# Fitting a minibinder to the calcium-binding protein SPEC 2D

How do you grip a surface that is both oily and charged? Our site on SPEC 2D, a calcium-binding protein from the sea urchin Strongylocentrotus purpuratus, places phenylalanines and a methionine beside a loop rich in aspartate and asparagine. A binder has to cover nonpolar groups while leaving polar ones with partners or with water.

Here is the target: MAANLLFSEDQIKEYKTKFDAFDRNNDGNFPTMFLGNAMKSVGHVLTAAELENSRRVRKGTTTFPQFLAMILDKKCRKVFKAMDKDDKDKLLSADEVRQAMLSFDRQITEDKIKEMIEKADFPNDGKCSLEEFVKMVMNFC

And here is our starting minibinder, 90 residues long: SAVAEEIRRRFRDDIAHAKEAAKEAGFSPEDMIIWAMSSLVKRGFTPEQILAAARPVIREIFGPEALRRDGPRAYRRLKVFRRRRQEAAQ

Here is the predicted structure of the unmutated complex.
């Protein structure tokens, strides 16, 4: 997963610094039981359900690409919510999706955004739900 | 013993790191204890060696209540962590 496509170099450096603080043994991972703490250190509070799931998977480890993917997921959800000004149908038009994609700190080209939207082929009259938006971004990365 | 002194030194360093680097991370005393212990398991110390050496440090830093409550909770989680690391290595 190339989540760095939507993060600036400064953001990647910041996230790596936070990750390294949790990777005390410098072996490329930290125990997943600390995922909630690590996410909070970069400004993302996990939901009660996400925290419970984190406790259940405490047998695993989290790598930096996995950490970035979690951060990207949370950012996508925030961006979608900010663009959904009319929350009645909870869907974004293709133009709203385009504007959402342009709002990330690392801009991707208009042509690439067009390609992503075409490939996603949103089912609701070309409108995009939250989960479809997250899926589109995660599949592209 | 030399092993116990090394464990205590590393444990103190990891607790200090948890307090400083993870200020925004919301660590409880139990979290900080298991954090330091898990690092020591990765270095090859057994949960039993770790707890025995760390008990006085836990009392010193977090107080006797933490030693009675948070220490055993962290220790139980540490044994699960070590078992799962061993299973993953199979």
């Amino acid at each position: 997963m190339a989540a760095n496509l939507l993060f600036s170099e400064d953001q990647i450096k910041e996230y790596k610094t936070k990750f390294d603080a949790f990777d005390r043994n410098n072996d490329g991972n930290f125990p997943t039981m600390f995922l909630g703490n690590a996410m909070k250190s970069v400004g993302h509070v996990l939901t009660a359900a996400e925290l419970e799931n984190s406790r259940r998977v405490r047998k695993g480890t989290t790598t930096f690409p996995q950490f970035l993917a979690m951060i990207l997921d949370k950012k996508c959800r925030k961006v979608f919510k900010a663009m959904d000004k009319d929350d009645k149908d909870k869907l974004l038009s293709a133009d709203e999706v385009r504007q959402a994609m342009l709002s990330f700190d690392r801009q991707i080209t208009e042509d690439k955004i067009k390609e992503m939207i075409e490939k996603a082929d949103f089912p609701n009259d070309g409108k995009c739900s939250l989960e479809e938006f997250v899926k589109m971004v995660m599949n592209f990365c | 013993s030399a092993v116990a002194e090394e464990i205590r030194r590393r444990f103190r360093d990891d607790i200090a790191h948890a307090k400083e680097a993870a200020k925004e991370a919301g660590f409880s005393p139990e979290d900080m204890i298991i954090w330091a212990m898990s690092s020591l398991v990765k270095r090859g110390f057994t949960p039993e060696q770790i707890l025995a050496a760390a008990r006085p440090v836990i009392r010193e830093i977090f107080g006797p209540e933490a030693l009675r409550r948070d220490g055993p909770r962290a220790y139980r989680r540490l044994k699960v962590f070590r078992r799962r690391r061993q299973e993953a290595a199979q």

Every structure and binding outcome that follows is computed rather than measured.

In the starting model, the binder reaches the target through helices 1, 2 and 4 and the loop after helix 1. We compare each variant with the baseline, meaning the best design so far.

## 1. A25Q

We begin in binder helix 1 with A25Q. The alanine rests against target N37 and shares a backbone hydrogen bond with it. The modelled interface after this substitution is plausibly less stable, so we keep alanine. No reliable pose emerges, and we can only suspect that a polar amide suits this spot poorly.

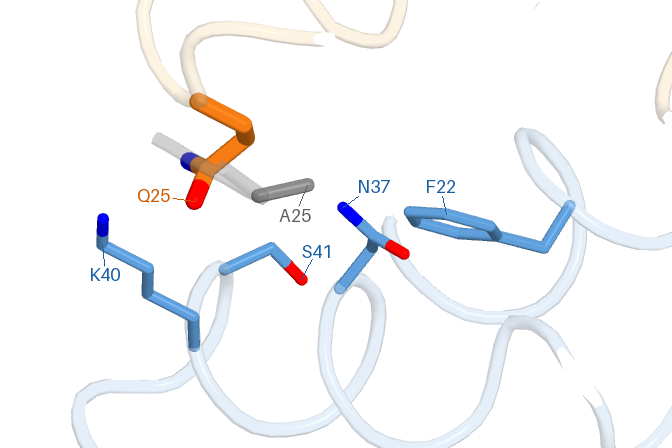
A25Q, with the old side chain in gray, the new one in orange, and target F22, N37, K40 and S41 in blue. Dashes in these pictures mark polar contacts in a single prediction; the text follows the consensus of the predictions, so the two can differ.

## 2. D31H

In helix 2, D31H replaces an aspartate that only grazes target F34 and N37. Predicted binding is impaired, and the baseline stands. The variant has no dependable placement, and such faint original contacts do not explain the loss.

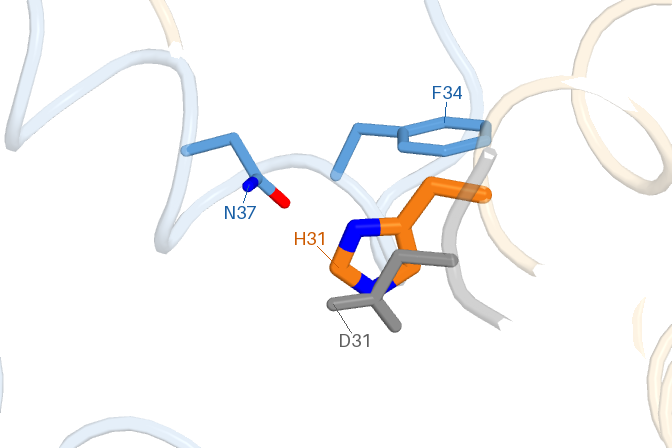
D31H beside target F34 and N37.

## 3. A25G/W35Y

A25G/W35Y removes the methyl group beside target N37 and shrinks the helix 2 ring that lies against target A21, R24 and F34. The pair is predicted to be detrimental to binding, and we drop it. The pose is uncertain. Both substitutions give up nonpolar surface, and glycine can loosen a helix, so either could be responsible.

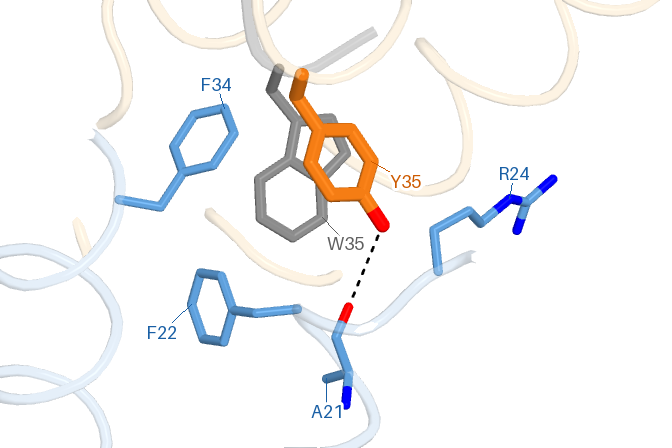
W35Y among target A21, F22, R24 and F34.

## 4. E24Q/F27V

Now consider E24Q/F27V. Binder E24 brushes target K18, K40 and S41, while binder F27, in the loop, nestles against target F22, F34 and N37. Computationally, this variant binds less favorably than the baseline, which stays. There is no trustworthy pose to inspect, but valine may be too short to replace the ring.

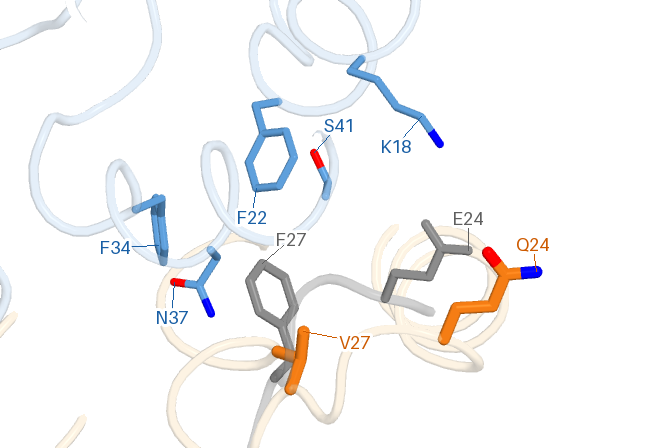
E24Q/F27V laid onto the earlier design's pose, with target K18, F22, F34, N37 and S41.

## 5. A25H

A25H puts an imidazole where the binder's alanine meets target N37. The predicted interface is plausibly less stable, so alanine remains. The model settles on no convincing arrangement; perhaps a rigid, polar ring is hard to accommodate here.

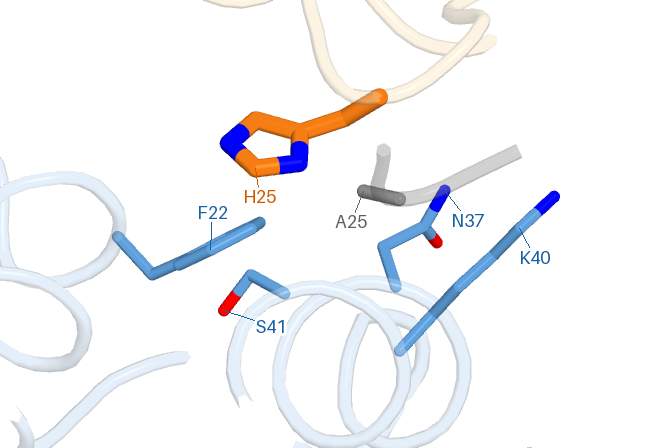
A25H near target F22, N37, K40 and S41.

## 6. A25N/R84Y

A25N/R84Y changes that same alanine along with a helix 4 arginine that hardly reaches target K59. Binding is expected to be impaired, and neither substitution is kept. With both made together and the geometry unresolved, we cannot apportion the blame.

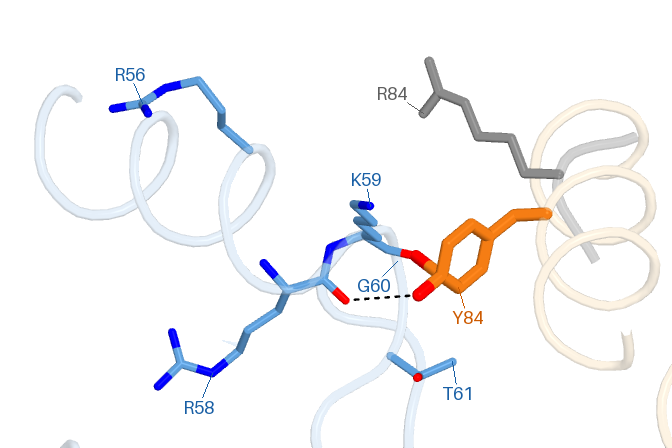
R84Y near target R56, R58, K59, G60 and T61.

## 7. F27S

F27S puts serine in place of the ring that contacts target F22, F34 and N37. Applied to this binder, it is predicted to be detrimental, so phenylalanine stays. We get no reliable pose, but this substitution comes alone, which suggests that the position needs a substantial nonpolar side chain.

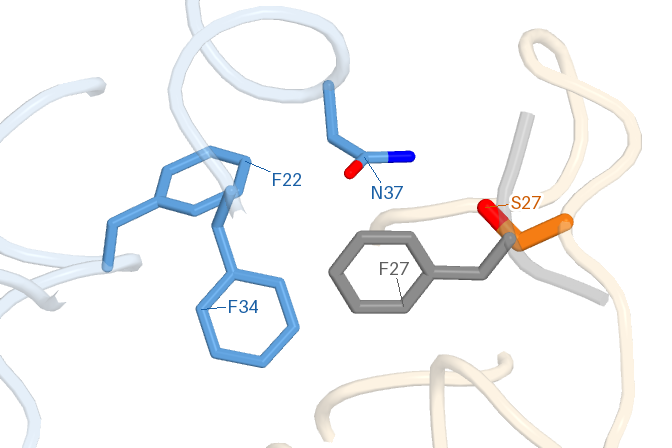
F27S laid onto the earlier design's pose, with target F22, F34 and N37.

## 8. A25Y/I34W

A25Y/I34W brings in aromatic rings for the alanine by target N37 and for a helix 2 isoleucine lying on target M33 and F34. In the computation, binding compares unfavorably with the baseline, and we set the pair aside. Crowding is a reasonable guess, although the placement is too doubtful to show it.

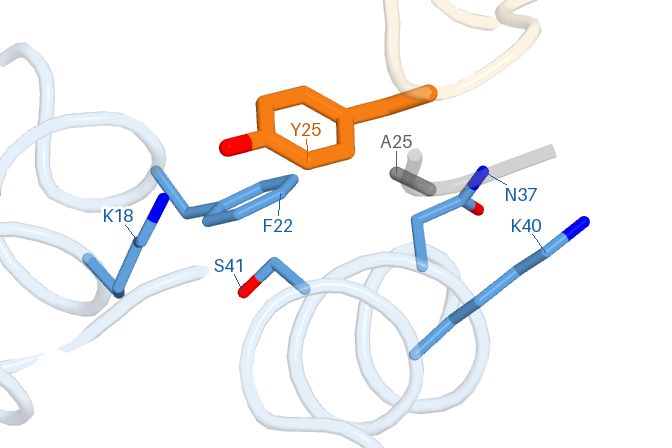
A25Y with target K18, F22, N37, K40 and S41.

## 9. D14W/H17W

D14W/H17W alters the helix 1 partners of target R24: the aspartate forms a salt bridge with it, and the histidine leans on it and makes a hydrogen bond. The computed interface is plausibly less stable, leaving the baseline unchanged. No clear pose results. The tryptophans may sacrifice polar interactions without fitting well enough to repay them.

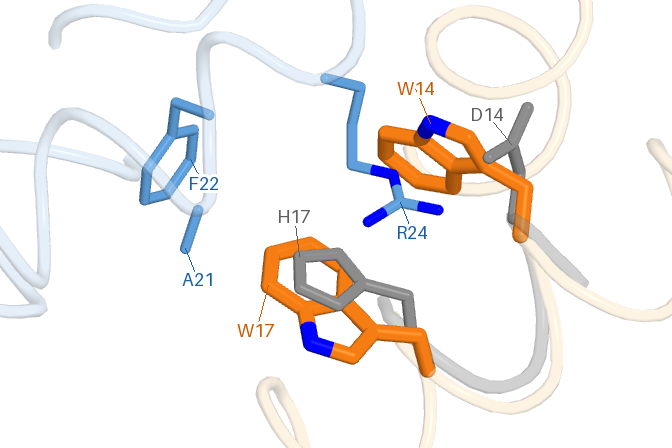
D14W/H17W laid onto the earlier design's pose, with target A21, F22 and R24.

## 10. A21L

A21L enlarges the binder's own A21, a helix 1 residue with no persistent target contact. Predicted binding is greatly improved, and this becomes our baseline.

The leucine reaches target A21 and F22. It probably fills space that alanine left empty, shielding nonpolar surface from water while remaining comfortable in a helix. Notice that a position can matter even when its original residue makes no steady contact.

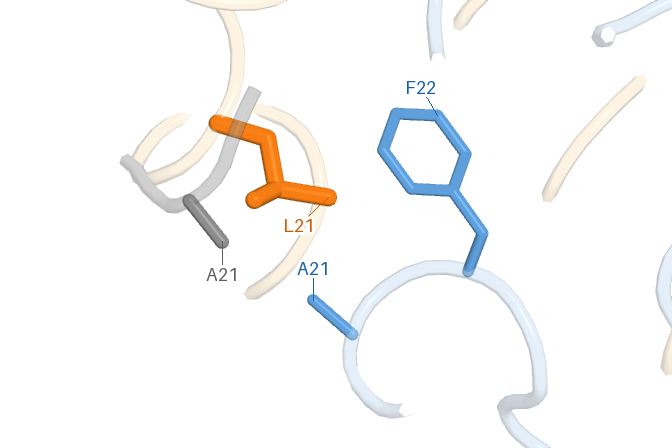
Binder substitution A21L beside target A21 and F22.

## 11. E24V

Next comes E24V. In the new baseline, binder E24 forms a salt bridge with target K18, touches target S41 and is hydrogen-bonded to it backbone to backbone. The substitution is predicted to be roughly neutral for binding, so we retain glutamate. Valine keeps only the packing against S41. Those polar interactions may bring little net benefit, as often happens where water competes for them.

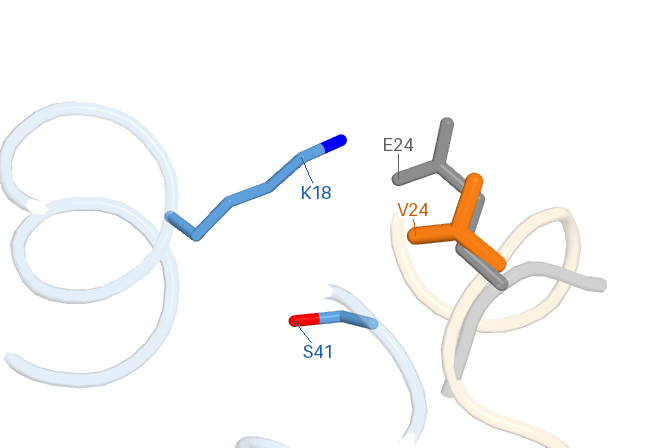
E24V with target K18 and S41.

## 12. D14Y/S39M

D14Y/S39M replaces the aspartate paired with target R24 and a helix 2 serine hydrogen-bonded to target N25. Computationally, this variant binds more favorably than the baseline, and we carry both substitutions forward.

The tyrosine lies against R24 and hydrogen-bonds to N25. The methionine keeps the backbone hydrogen bond to N25 and spreads over target R24, N25 and P31. Elsewhere, binder W35 gains a hydrogen bond to the backbone of target F22, and binder K42 a salt bridge with target D23, although some packing is lost, including binder I34 on target M33. Broader coverage of the target loop may explain the gain, but we cannot credit either substitution alone.

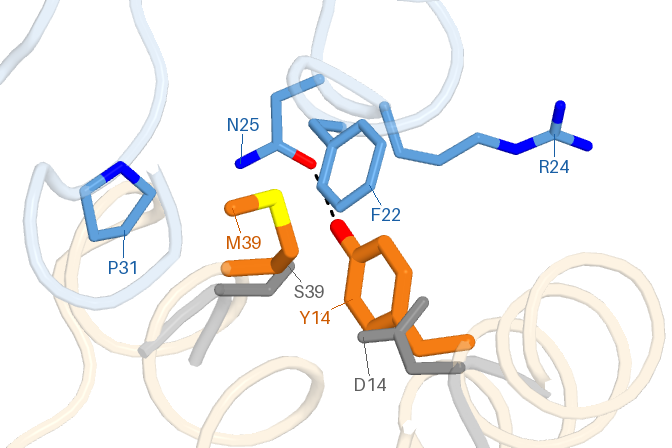
D14Y/S39M with target F22, R24, N25 and P31.

## 13. F27Y/I34L

F27Y/I34L adds a hydroxyl to the ring against target F22, F34 and N37, and moves the branch point of the side chain on target F34. The modelled interface is plausibly far less stable, and we discard the pair.

Yet tyrosine keeps the same neighbors and leucine adds target M33, while binder A25 loses its contact with target F22. These contacts hardly explain so large a drop. Burying the hydroxyl could be costly, or leucine's shape could fit poorly.

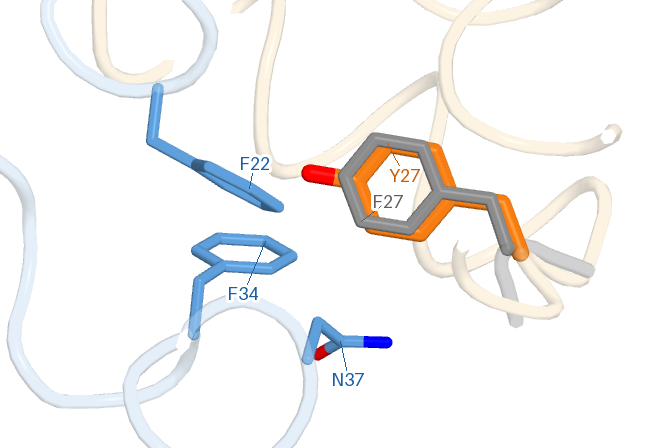
F27Y against target F22, F34 and N37.

## 14. Y14H/G26L

Y14H/G26L changes the tyrosine engaging target R24 and N25, plus a loop glycine that skims target N37 and K40. Predicted binding is severely impaired, so the baseline holds.

Histidine still touches R24 but lacks the hydrogen bond to N25. Leucine makes a backbone hydrogen bond to N37, while binder A25 loses its own, along with its packing on target F22. New polar contacts to R24 apparently fail to compensate. Glycine may permit a loop shape that leucine strains, though the loss of tyrosine could matter too.

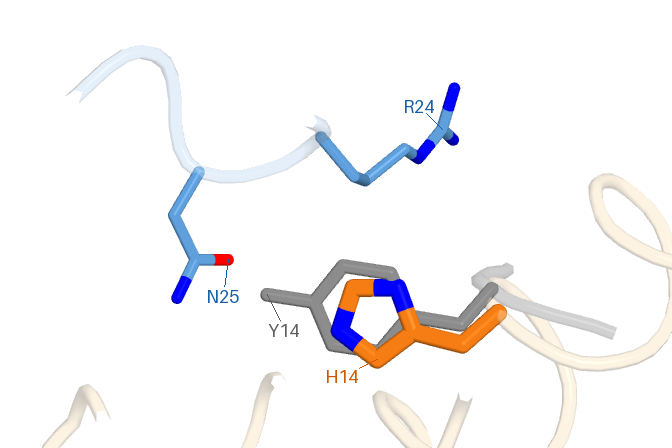
Y14H beside target R24 and N25.

## 15. M39A/F81E

M39A/F81E shortens the methionine on target R24, N25 and P31, and puts a carboxylate where a helix 4 ring covers target P31 and M33. The pair is predicted to be strongly detrimental, and we keep neither substitution.

The binder adopts a different pose, in which alanine just grazes target L6 and glutamate finds no lasting partner. Removing nonpolar cover around P31 probably undermines the original arrangement.

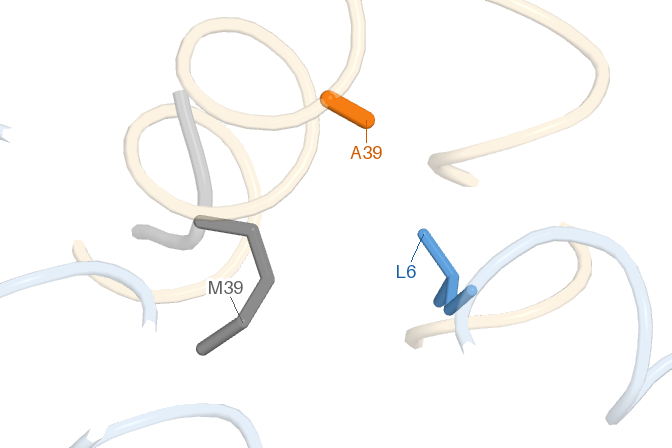
M39A with target L6, the old binder laid onto the new pose.

## 16. F27M/R77T

F27M/R77T exchanges the loop ring at target F22, F34 and N37 for a flexible chain, and replaces a helix 4 arginine in marginal contact with target M33. Computed binding compares favorably with the baseline, so both substitutions go forward.

Methionine sits against F34 and N37, threonine settles on M33, and binder A25 shifts its packing from F22 to N37. Methionine may offer a nonpolar reach that valine and serine lack, without tyrosine's hydroxyl. The gain could equally come from threonine.

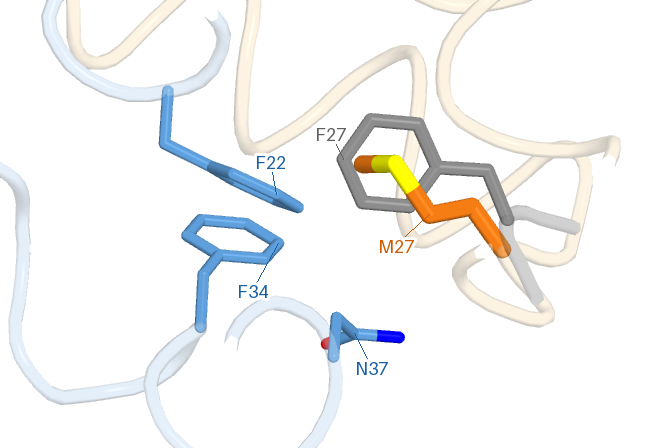
F27M with target F22, F34 and N37.

## 17. L21K/A25L

L21K/A25L replaces the leucine on target A21 and F22 with lysine, and the alanine at target N37 with leucine. The predicted interface is plausibly as stable as before, and the baseline stays.

Lysine makes no sustained contact, but binder L25, a helical turn along, now covers target A21 and F22 and keeps the backbone hydrogen bond to N37. One leucine seems to stand in for the other. So size alone is unlikely to explain our earlier results at position 25.

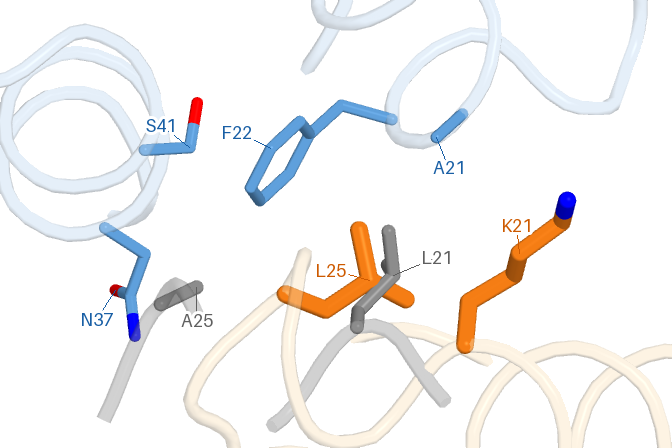
L21K/A25L with target A21, F22, N37 and S41.

## What this target wants

The best design is variant 16, which carries D14Y/A21L/F27M/S39M/R77T. It is predicted to bind far better than the start, and its interface is modelled with confidence.

Here is its sequence: SAVAEEIRRRFRDYIAHAKELAKEAGMSPEDMIIWAMSMLVKRGFTPEQILAAARPVIREIFGPEALRRDGPRAYRTLKVFRRRRQEAAQ

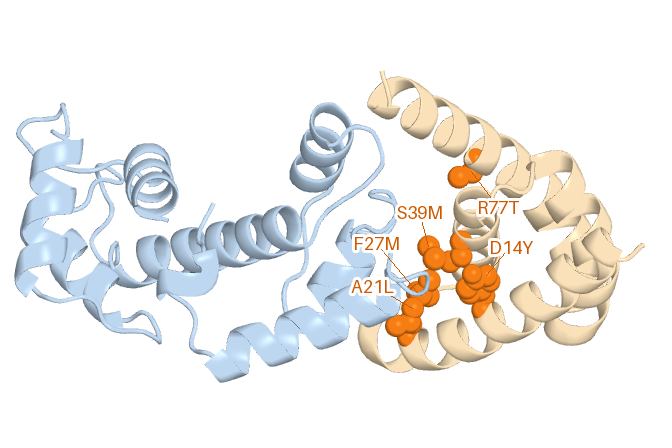
The whole final complex, with the target pale blue, the binder pale orange, and side chains that differ from the start as orange spheres.

The predictions most clearly favor nonpolar cover over target A21 and F22, supplied by leucine at binder position 21, or possibly 25. Beside it, binder M27, I34 and W35 gather around target F34, while binder M39, T77 and F81 together cover target P31 and M33.

Along the polar loop, the favored design uses side chains that offer packing, hydrogen bonds or complementary charge. Binder Y14 and H17 lie against target R24, the tyrosine also bonds to target N25, and binder K42 pairs with target D23 and D27. The salt bridge from binder E24 appears dispensable.

As for what to avoid in the binder, the predictions disfavor short or hydroxyl-bearing residues at 27, polar residues at 25 and histidine at 31. More tentatively, because the evidence comes only from paired substitutions, they argue against replacing G26, I34 or W35, trimming M39, or putting a charge at 81.